Q: The target is the Transketolase N-terminal domain-containing protein.

Target sequence: MVSNKAEIEKIENYAFNMRKHILNMSLAAGAYSSHLGGGLSIVDITATLFGAVMNHDKKKPQWPDRDRFILSKGHGCLGYYSALCESGYLTEDDLKTFEQPGSVLLGHPVRNLSLGIDFSTGSLGMGLSLGIGVALSVKMKKRKSRIFVLMGDGETNEGSVWEGVMAASQYQLNNLIAIIDKNGYQQTGTNKEIMCIGDIATKFEGFGWKVKVVDGHSVNELYDALNSENNSNKPLVVIANTVKGKGISFAENNNDWHHIVLTKANYDEAMEGLLESGGEV

Starting minibinder: MDVALAIILGILFASGGSRAKIPKGINLDDPDFDFDDVDPDDFDFDDELSEEEKRELFDLMRELWRAQR

A model of the two together, with the target as the first chain:
Amino acid sequence: MVSNKAEIEKIENYAFNMRKHILNMSLAAGAYSSHLGGGLSIVDITATLFGAVMNHDKKKPQWPDRDRFILSKGHGCLGYYSALCESGYLTEDDLKTFEQPGSVLLGHPVRNLSLGIDFSTGSLGMGLSLGIGVALSVKMKKRKSRIFVLMGDGETNEGSVWEGVMAASQYQLNNLIAIIDKNGYQQTGTNKEIMCIGDIATKFEGFGWKVKVVDGHSVNELYDALNSENNSNKPLVVIANTVKGKGISFAENNNDWHHIVLTKANYDEAMEGLLESGGEV
Amino acid sequence: MDVALAIILGILFASGGSRAKIPKGINLDDPDFDFDDVDPDDFDFDDELSEEEKRELFDLMRELWRAQR
């Protein structure tokens, strides 16, 4: 479908502001790990979902027809909480509590419907299969809600993910959309250095899924793929090619920043660079 | 975690009432836990569900539980 200019501009504003939120959260977390690179890689994806594609309403966080989002990707919470802030579920003051003692905003999402966090993940490690259960329930209730599951490419190294992939196809869950954040880096190295699973697009096709491959930082490509109608009986996977640390030059594709604490000096450099680029149209 | 167990959790979270929680006494990690012993009335299903829909969702979860053995 042809992209809507107003929706694209909204998503771009979301993504710009979300990167600012992520820098602020990372600085505020201090000695606590923030996973800056993993959060930045998914900003354009979550900006597209929460800014335009998903049916959701902060004033009705339990709306039965709302679309659901599951963050299965580890180390992505900054990209999730920042989208919730732009959508009005969280305030900037809420974000300042990230990783502080007593905070509801932890290194992994914890279910809190009023904050727009429908599902706890991380401790279960199986966000796709969780999404399958949600998608089944939605279909049995005869509702039109879509279920979006954002996964890291490292998850495709797990046999249980492929069991879920087969189940989703068998159940004909055309209301289930998986998004693969494919950046080629895991916690300590590239996918080649840790574990390599061939062409994941071919594997999904072989299991009866629809597959779309996009530039994970192109708002236009993301919007077109994620907002498309699925007139088949197949679940959809969107494989989004991303850059870990996208938008912050010293963090882009630099594994050292996966666990490193953001200093005030790095923060100032990153924020200055972000504001300069975001001011250009 | 087993794929079937994760699917059951998804059903539970999606089919509960407005404040849905996993009922106490459902412990999917306990080797002695058996979904066949669960009373459907102990689960806080969505009030808008018919009795038939509640039965269908519960039966689906039980079937998934049995299949993961």

A: All structures and binding changes discussed here are computed predictions, not measurements.

Q: What do the binder mutations D2I, V3K and L60W do together?

A: Predicted affinity falls, and the binder has no reliable placement. Its Val3 originally rests against target Met126, Ser160 and Glu163, while its Asp2 and Leu60 only graze the target. A long, charged lysine may fit valine's site poorly, though any of these mutations could be responsible.

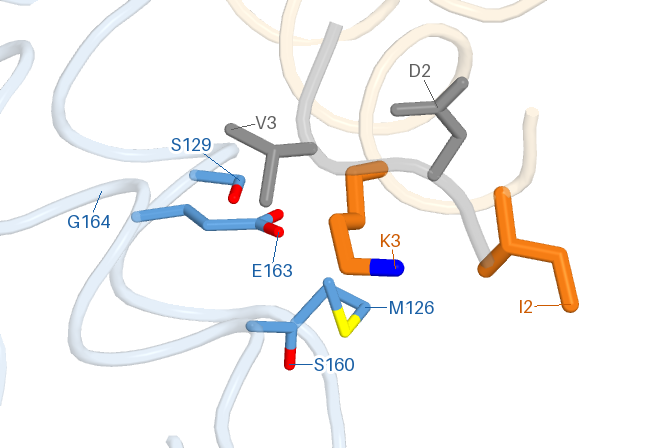
V3K and D2I near target Met126, Ser160 and Glu163, with old side chains gray, new ones orange and target residues blue. The close-ups each come from a single predicted structure, whose polar contacts are dashed; the text follows the consensus of the predictions, so the two can differ.

Q: What about I7D, G10N and A20P?

A: They are predicted to be harmful, leaving the binding position uncertain. In the parent sequence, Ile7 lies against Ser129 and Ile132 on a target helix. Aspartate would probably bury a charge there, and asparagine may crowd the space between binder Gly10 and that helix.

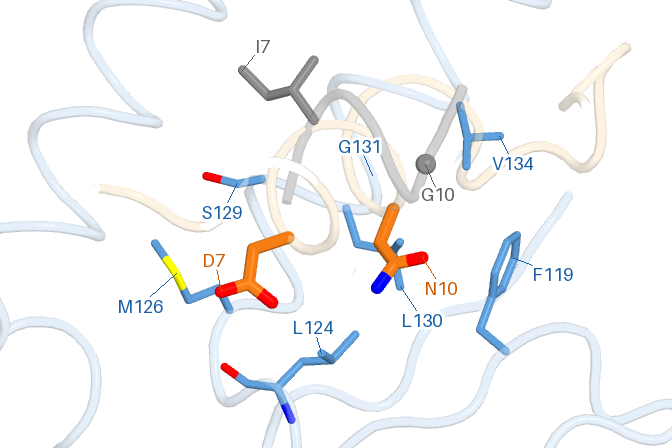
I7D and G10N overlaid on the earlier pose, near target Ser129, Leu130 and Val134.

Q: And L9N with G10R?

A: Predicted affinity drops, with no dependable pose. Binder Leu9 and Gly10 both lightly touch target Leu130, and the glycine also approaches target Gly133 and Val134. This nonpolar patch seems ill suited to polar asparagine or bulky, charged arginine.

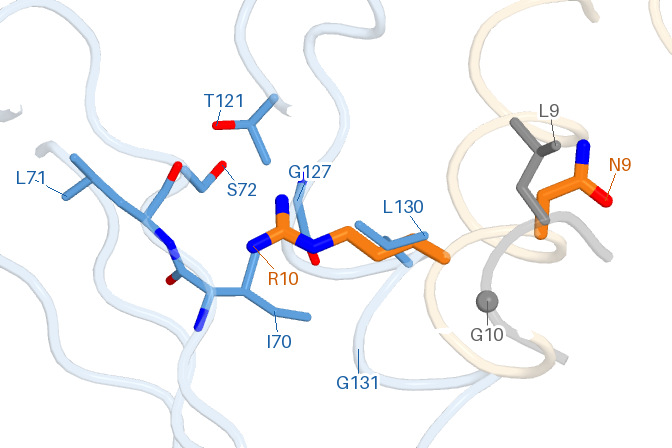
G10R and L9N overlaid on the earlier pose, near target Gly127, Leu130 and Gly131.

Q: How does a design with I11S and E48S fare?

A: Its predicted affinity is lower, and its placement is unclear. In the parent sequence, Ile11 covers target Gly133 and Glu48 forms a salt bridge with target Arg143. Serine supplies neither the hydrophobic bulk nor the charge, so either loss could matter.

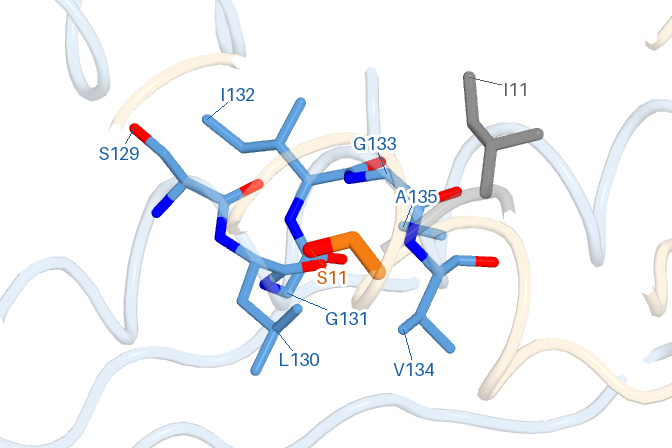
I11S overlaid on the earlier pose, near target Ile132, Gly133 and Val134.

Q: What happens with V3F, I7S and I11A?

A: Predicted affinity falls, and no convincing complex emerges. Shrinking binder Ile7 and Ile11 probably strips packing from target Ser129, Ile132 and Gly133, although a phenylalanine replacing binder Val3 might also fit poorly.

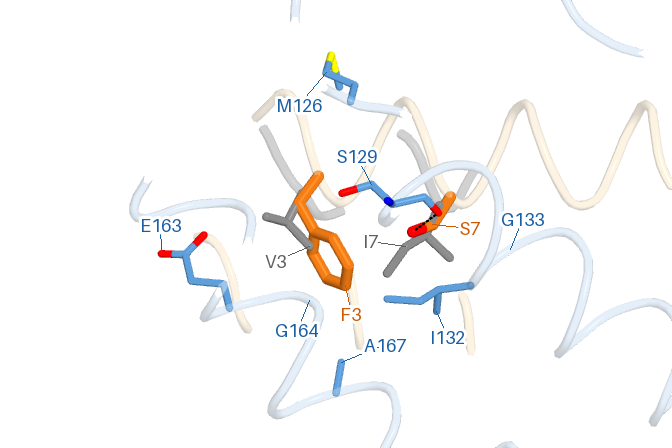
V3F and I7S near target Met126, Ser129, Ile132 and Glu163.

Q: What about R19N and L49W?

A: Predicted affinity rises sharply, and this design becomes the parent sequence. Where binder Leu49 leans on target Lys141, Trp49 spans both Met140 and Lys141. Its broad ring plausibly suits the methionine and the hydrocarbon stem of the lysine. Binder Asn19 only skims target Arg111, so tryptophan is the likelier cause, though it is not tested alone.

Nearby, target Lys141 trades its bonds to binder Ala14 and Asp46 for a backbone hydrogen bond with Glu48 and a salt bridge with Glu53. Binder Glu56 also settles against target Met140.

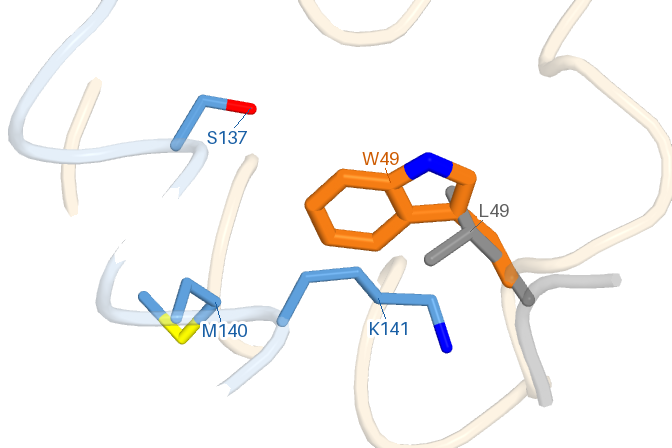
L49W beside target Ser137, Met140 and Lys141.

Q: What do G10R and E48Q do?

A: They are predicted to be very harmful, and the binder cannot be placed reliably. Neutral glutamine cannot keep binder Glu48's salt bridge to target Arg143, and arginine may again be too large for the space around binder Gly10.

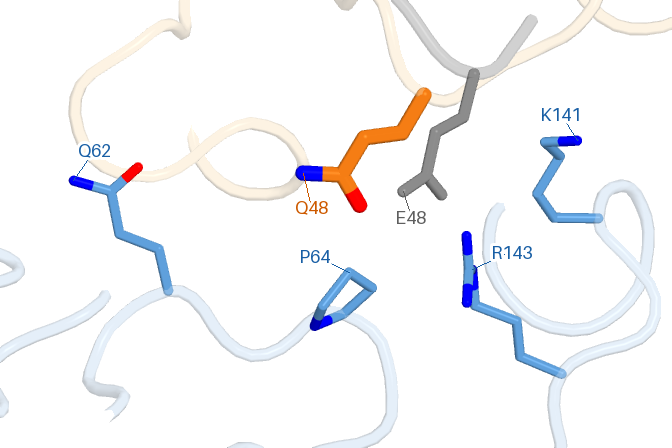
E48Q overlaid on the earlier pose, near target Lys141 and Arg143.

Q: And A6K, I7R and L60F?

A: Predicted affinity falls steeply, with no trustworthy pose. In the parent sequence, Ala6 and Ile7 sit against target Ser129, and Leu60 against target Leu136. Long, positive side chains probably disrupt the first helix's close fit, but the phenylalanine's effect cannot be separated.

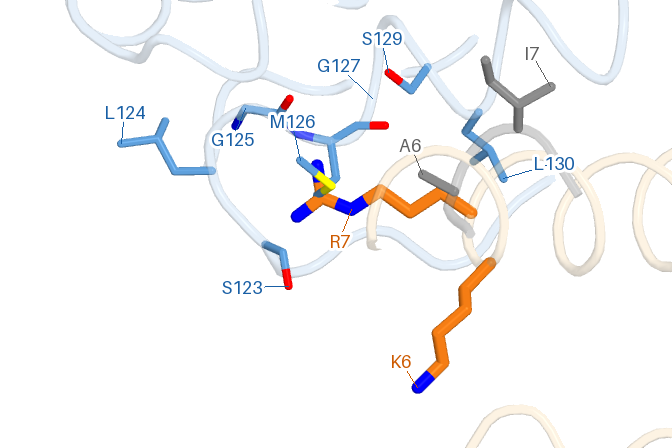
I7R and A6K overlaid on the earlier pose, near target Met126, Ser129 and Leu130.

Q: How about A20G with K24E?

A: The pair is predicted to be helpful and is carried forward. Binder Gly20 touches target Arg111 less than alanine does, binder Glu24 makes no lasting contact, and binder Leu9 moves against target Leu130. Loop flexibility or charge may contribute, but the contacts offer no clear explanation.

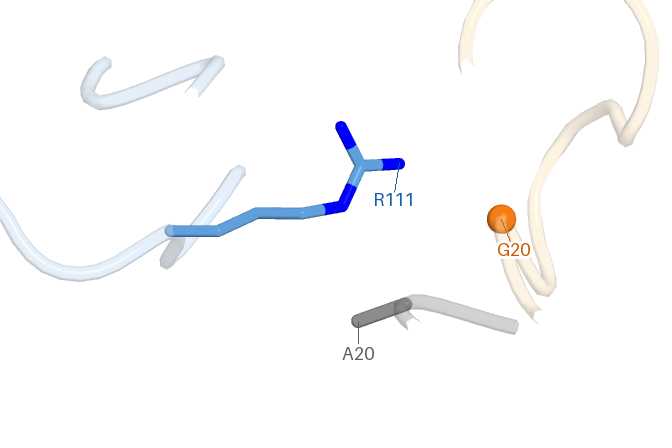
A20G near target Arg111, with the old binder overlaid on the new pose.

Q: What comes of K21E and L64I?

A: Predicted affinity rises, and both join the parent sequence. Binder Ile64 keeps leucine's light contact with target Tyr171 and also brushes Leu136, while binder Glu21 has no stable partner. Binder Ile11, Phe13 and Leu60 gain packing against target Leu136, Leu130 and Met140, respectively, though binder Leu9 loses its own. A better hydrophobic fit may account for the gain.

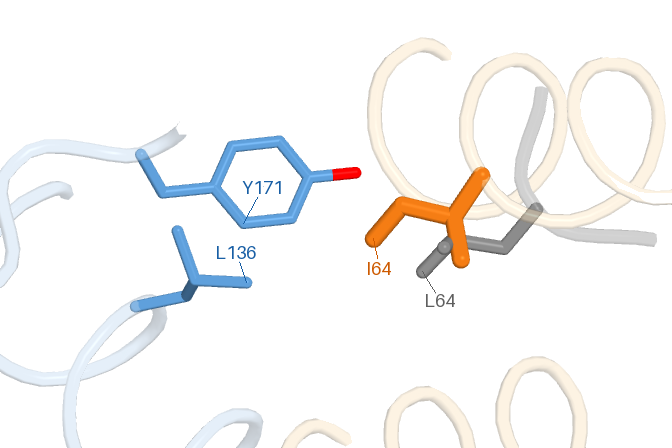
L64I beside target Leu136 and Tyr171.

Q: What about A14L, N19E and E48D?

A: This design loses predicted affinity. Binder Leu14 reaches beyond target Val134 to Ser137 and Val138, and binder Glu19 gains a backbone hydrogen bond with target Arg111. The binder's shorter Asp48 retains its polar bonds but stops packing against target Lys141. That loss, or crowding by the leucine, may outweigh the added contacts.

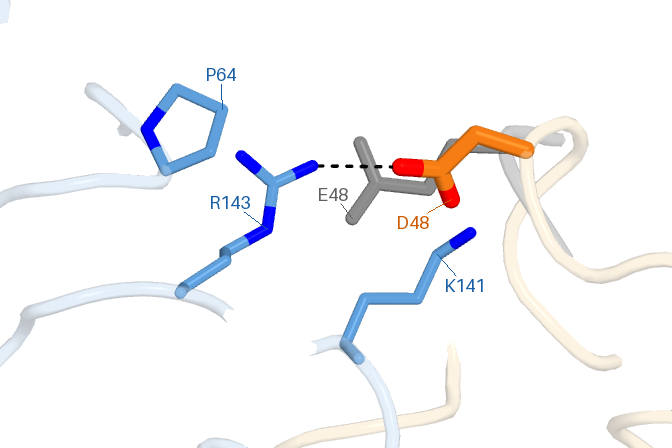
E48D near target Pro64, Lys141 and Arg143.

Q: And E53W with Q68P?

A: Predicted affinity drops sharply, and the binder shifts position. Binder Glu53's salt bridge to target Lys141 disappears, and the tryptophan merely grazes target Ser120 and Ser123. Binder Glu48 loses its backbone bond to that lysine, and binder Glu56 its packing against target Met140. The salt bridge may anchor this region, though proline could also disturb the end of the binder's second helix.

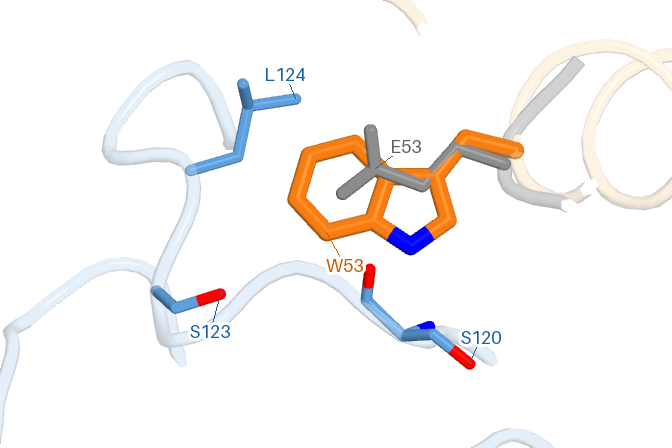
E53W near target Ser120, Ser123 and Leu124, with the old binder overlaid on the new pose.

Q: What do D2S, L5T and F13A do?

A: They are predicted to be helpful, and all are kept. Binder Ala13 still meets target Phe119 but gives up Leu130, which binder Leu9 now covers. Binder Ile11 and Asn19 gain backbone hydrogen bonds with target Ser137 and Arg111, respectively, although binder Ile11 and Glu53 lose some packing. Removing the ring may let the helix seat better, but the binder's Ser2 and Thr5 could contribute despite having little or no target contact.

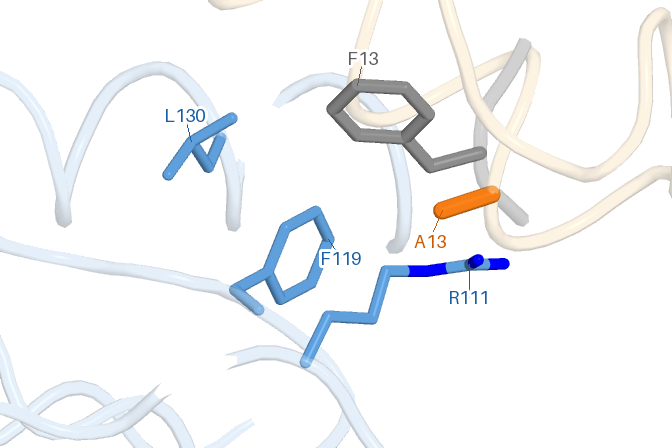
F13A near target Arg111, Phe119 and Leu130.

Q: How do G20Q and W49H fare?

A: Predicted affinity falls. Binder Trp49 lies across target Ser137, Met140 and Lys141, whereas histidine retains only Lys141. That lysine also loses its bonds to binder Glu48 and Glu53. New hydrogen bonds, including one between binder Gln20 and target Arg111, apparently fail to compensate for the smaller ring.

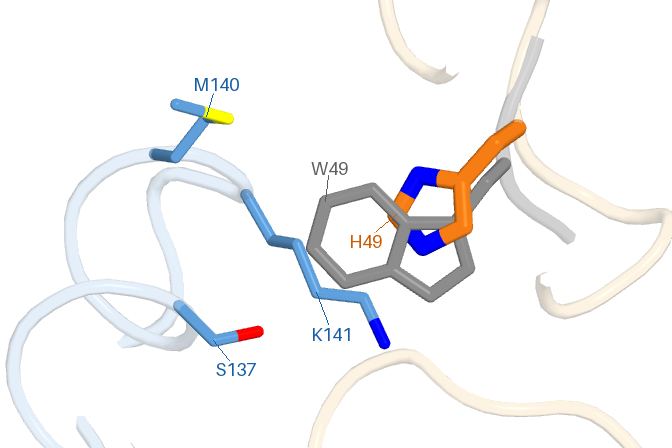
W49H beside target Ser137, Met140 and Lys141.

Q: What about L28P and R55Q?

A: They are predicted to be harmless but bring no clear gain, so the parent sequence stays. Neither binder position consistently touches the target before or after, which may explain the tolerance, although binder Trp49 loses its packing against target Ser137.

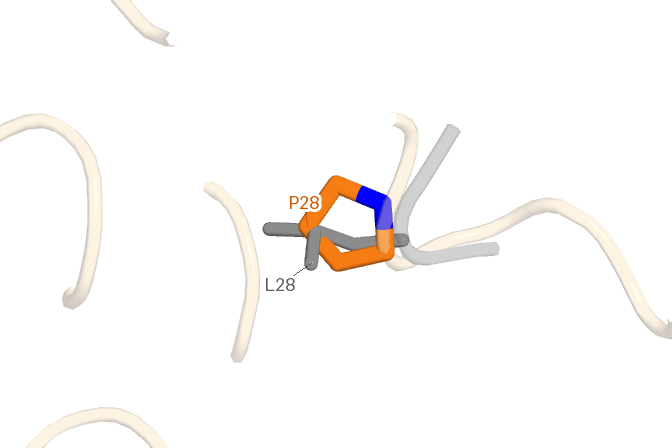
L28P, with no target residue close enough to be drawn.

Q: Which design is best overall?

A: It carries D2S, L5T, F13A, R19N, A20G, K21E, K24E, L49W and L64I. Its predicted affinity is far above that of the start, and its interface is modelled with confidence.

Final sequence: MSVATAIILGILAASGGSNGEIPEGINLDDPDFDFDDVDPDDFDFDDEWSEEEKRELFDLMREIWRAQR

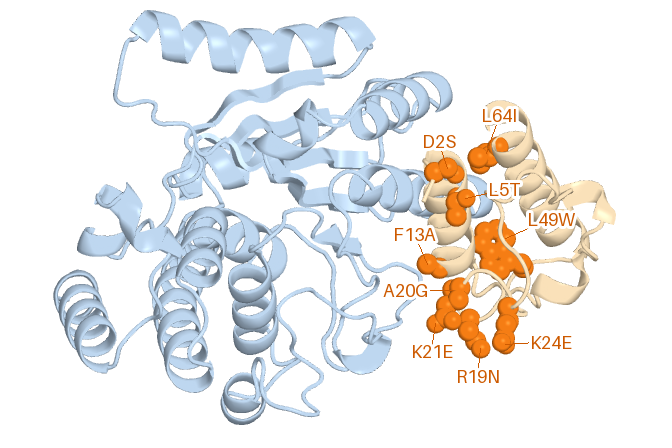
The final complex, with the target pale blue, the binder pale orange and side chains that differ from the start as orange spheres.

Q: What does this target want from a binder?

A: The predictions favor a nonpolar face on the binder's first helix: Val3 against target Ser160 and Glu163, and Ile7, Leu9 and Ile11 along the target helix around Leu130 and Gly133. Small residues at binder positions 6, 10, 13 and 14 appear to allow a close approach.

They also favor a broad aromatic ring at binder position 49, over target Met140 and Lys141. Around it, binder Glu48 and Glu53 pair with target Arg143 and Lys141, while binder Glu56, Leu57 and Leu60 cover target Met140.

The changes to avoid appear to be charged or polar residues on the first helix's contact face, a smaller ring at position 49, and replacing Glu48 or Glu53. Because every design combines mutations, each of these preferences remains an inference.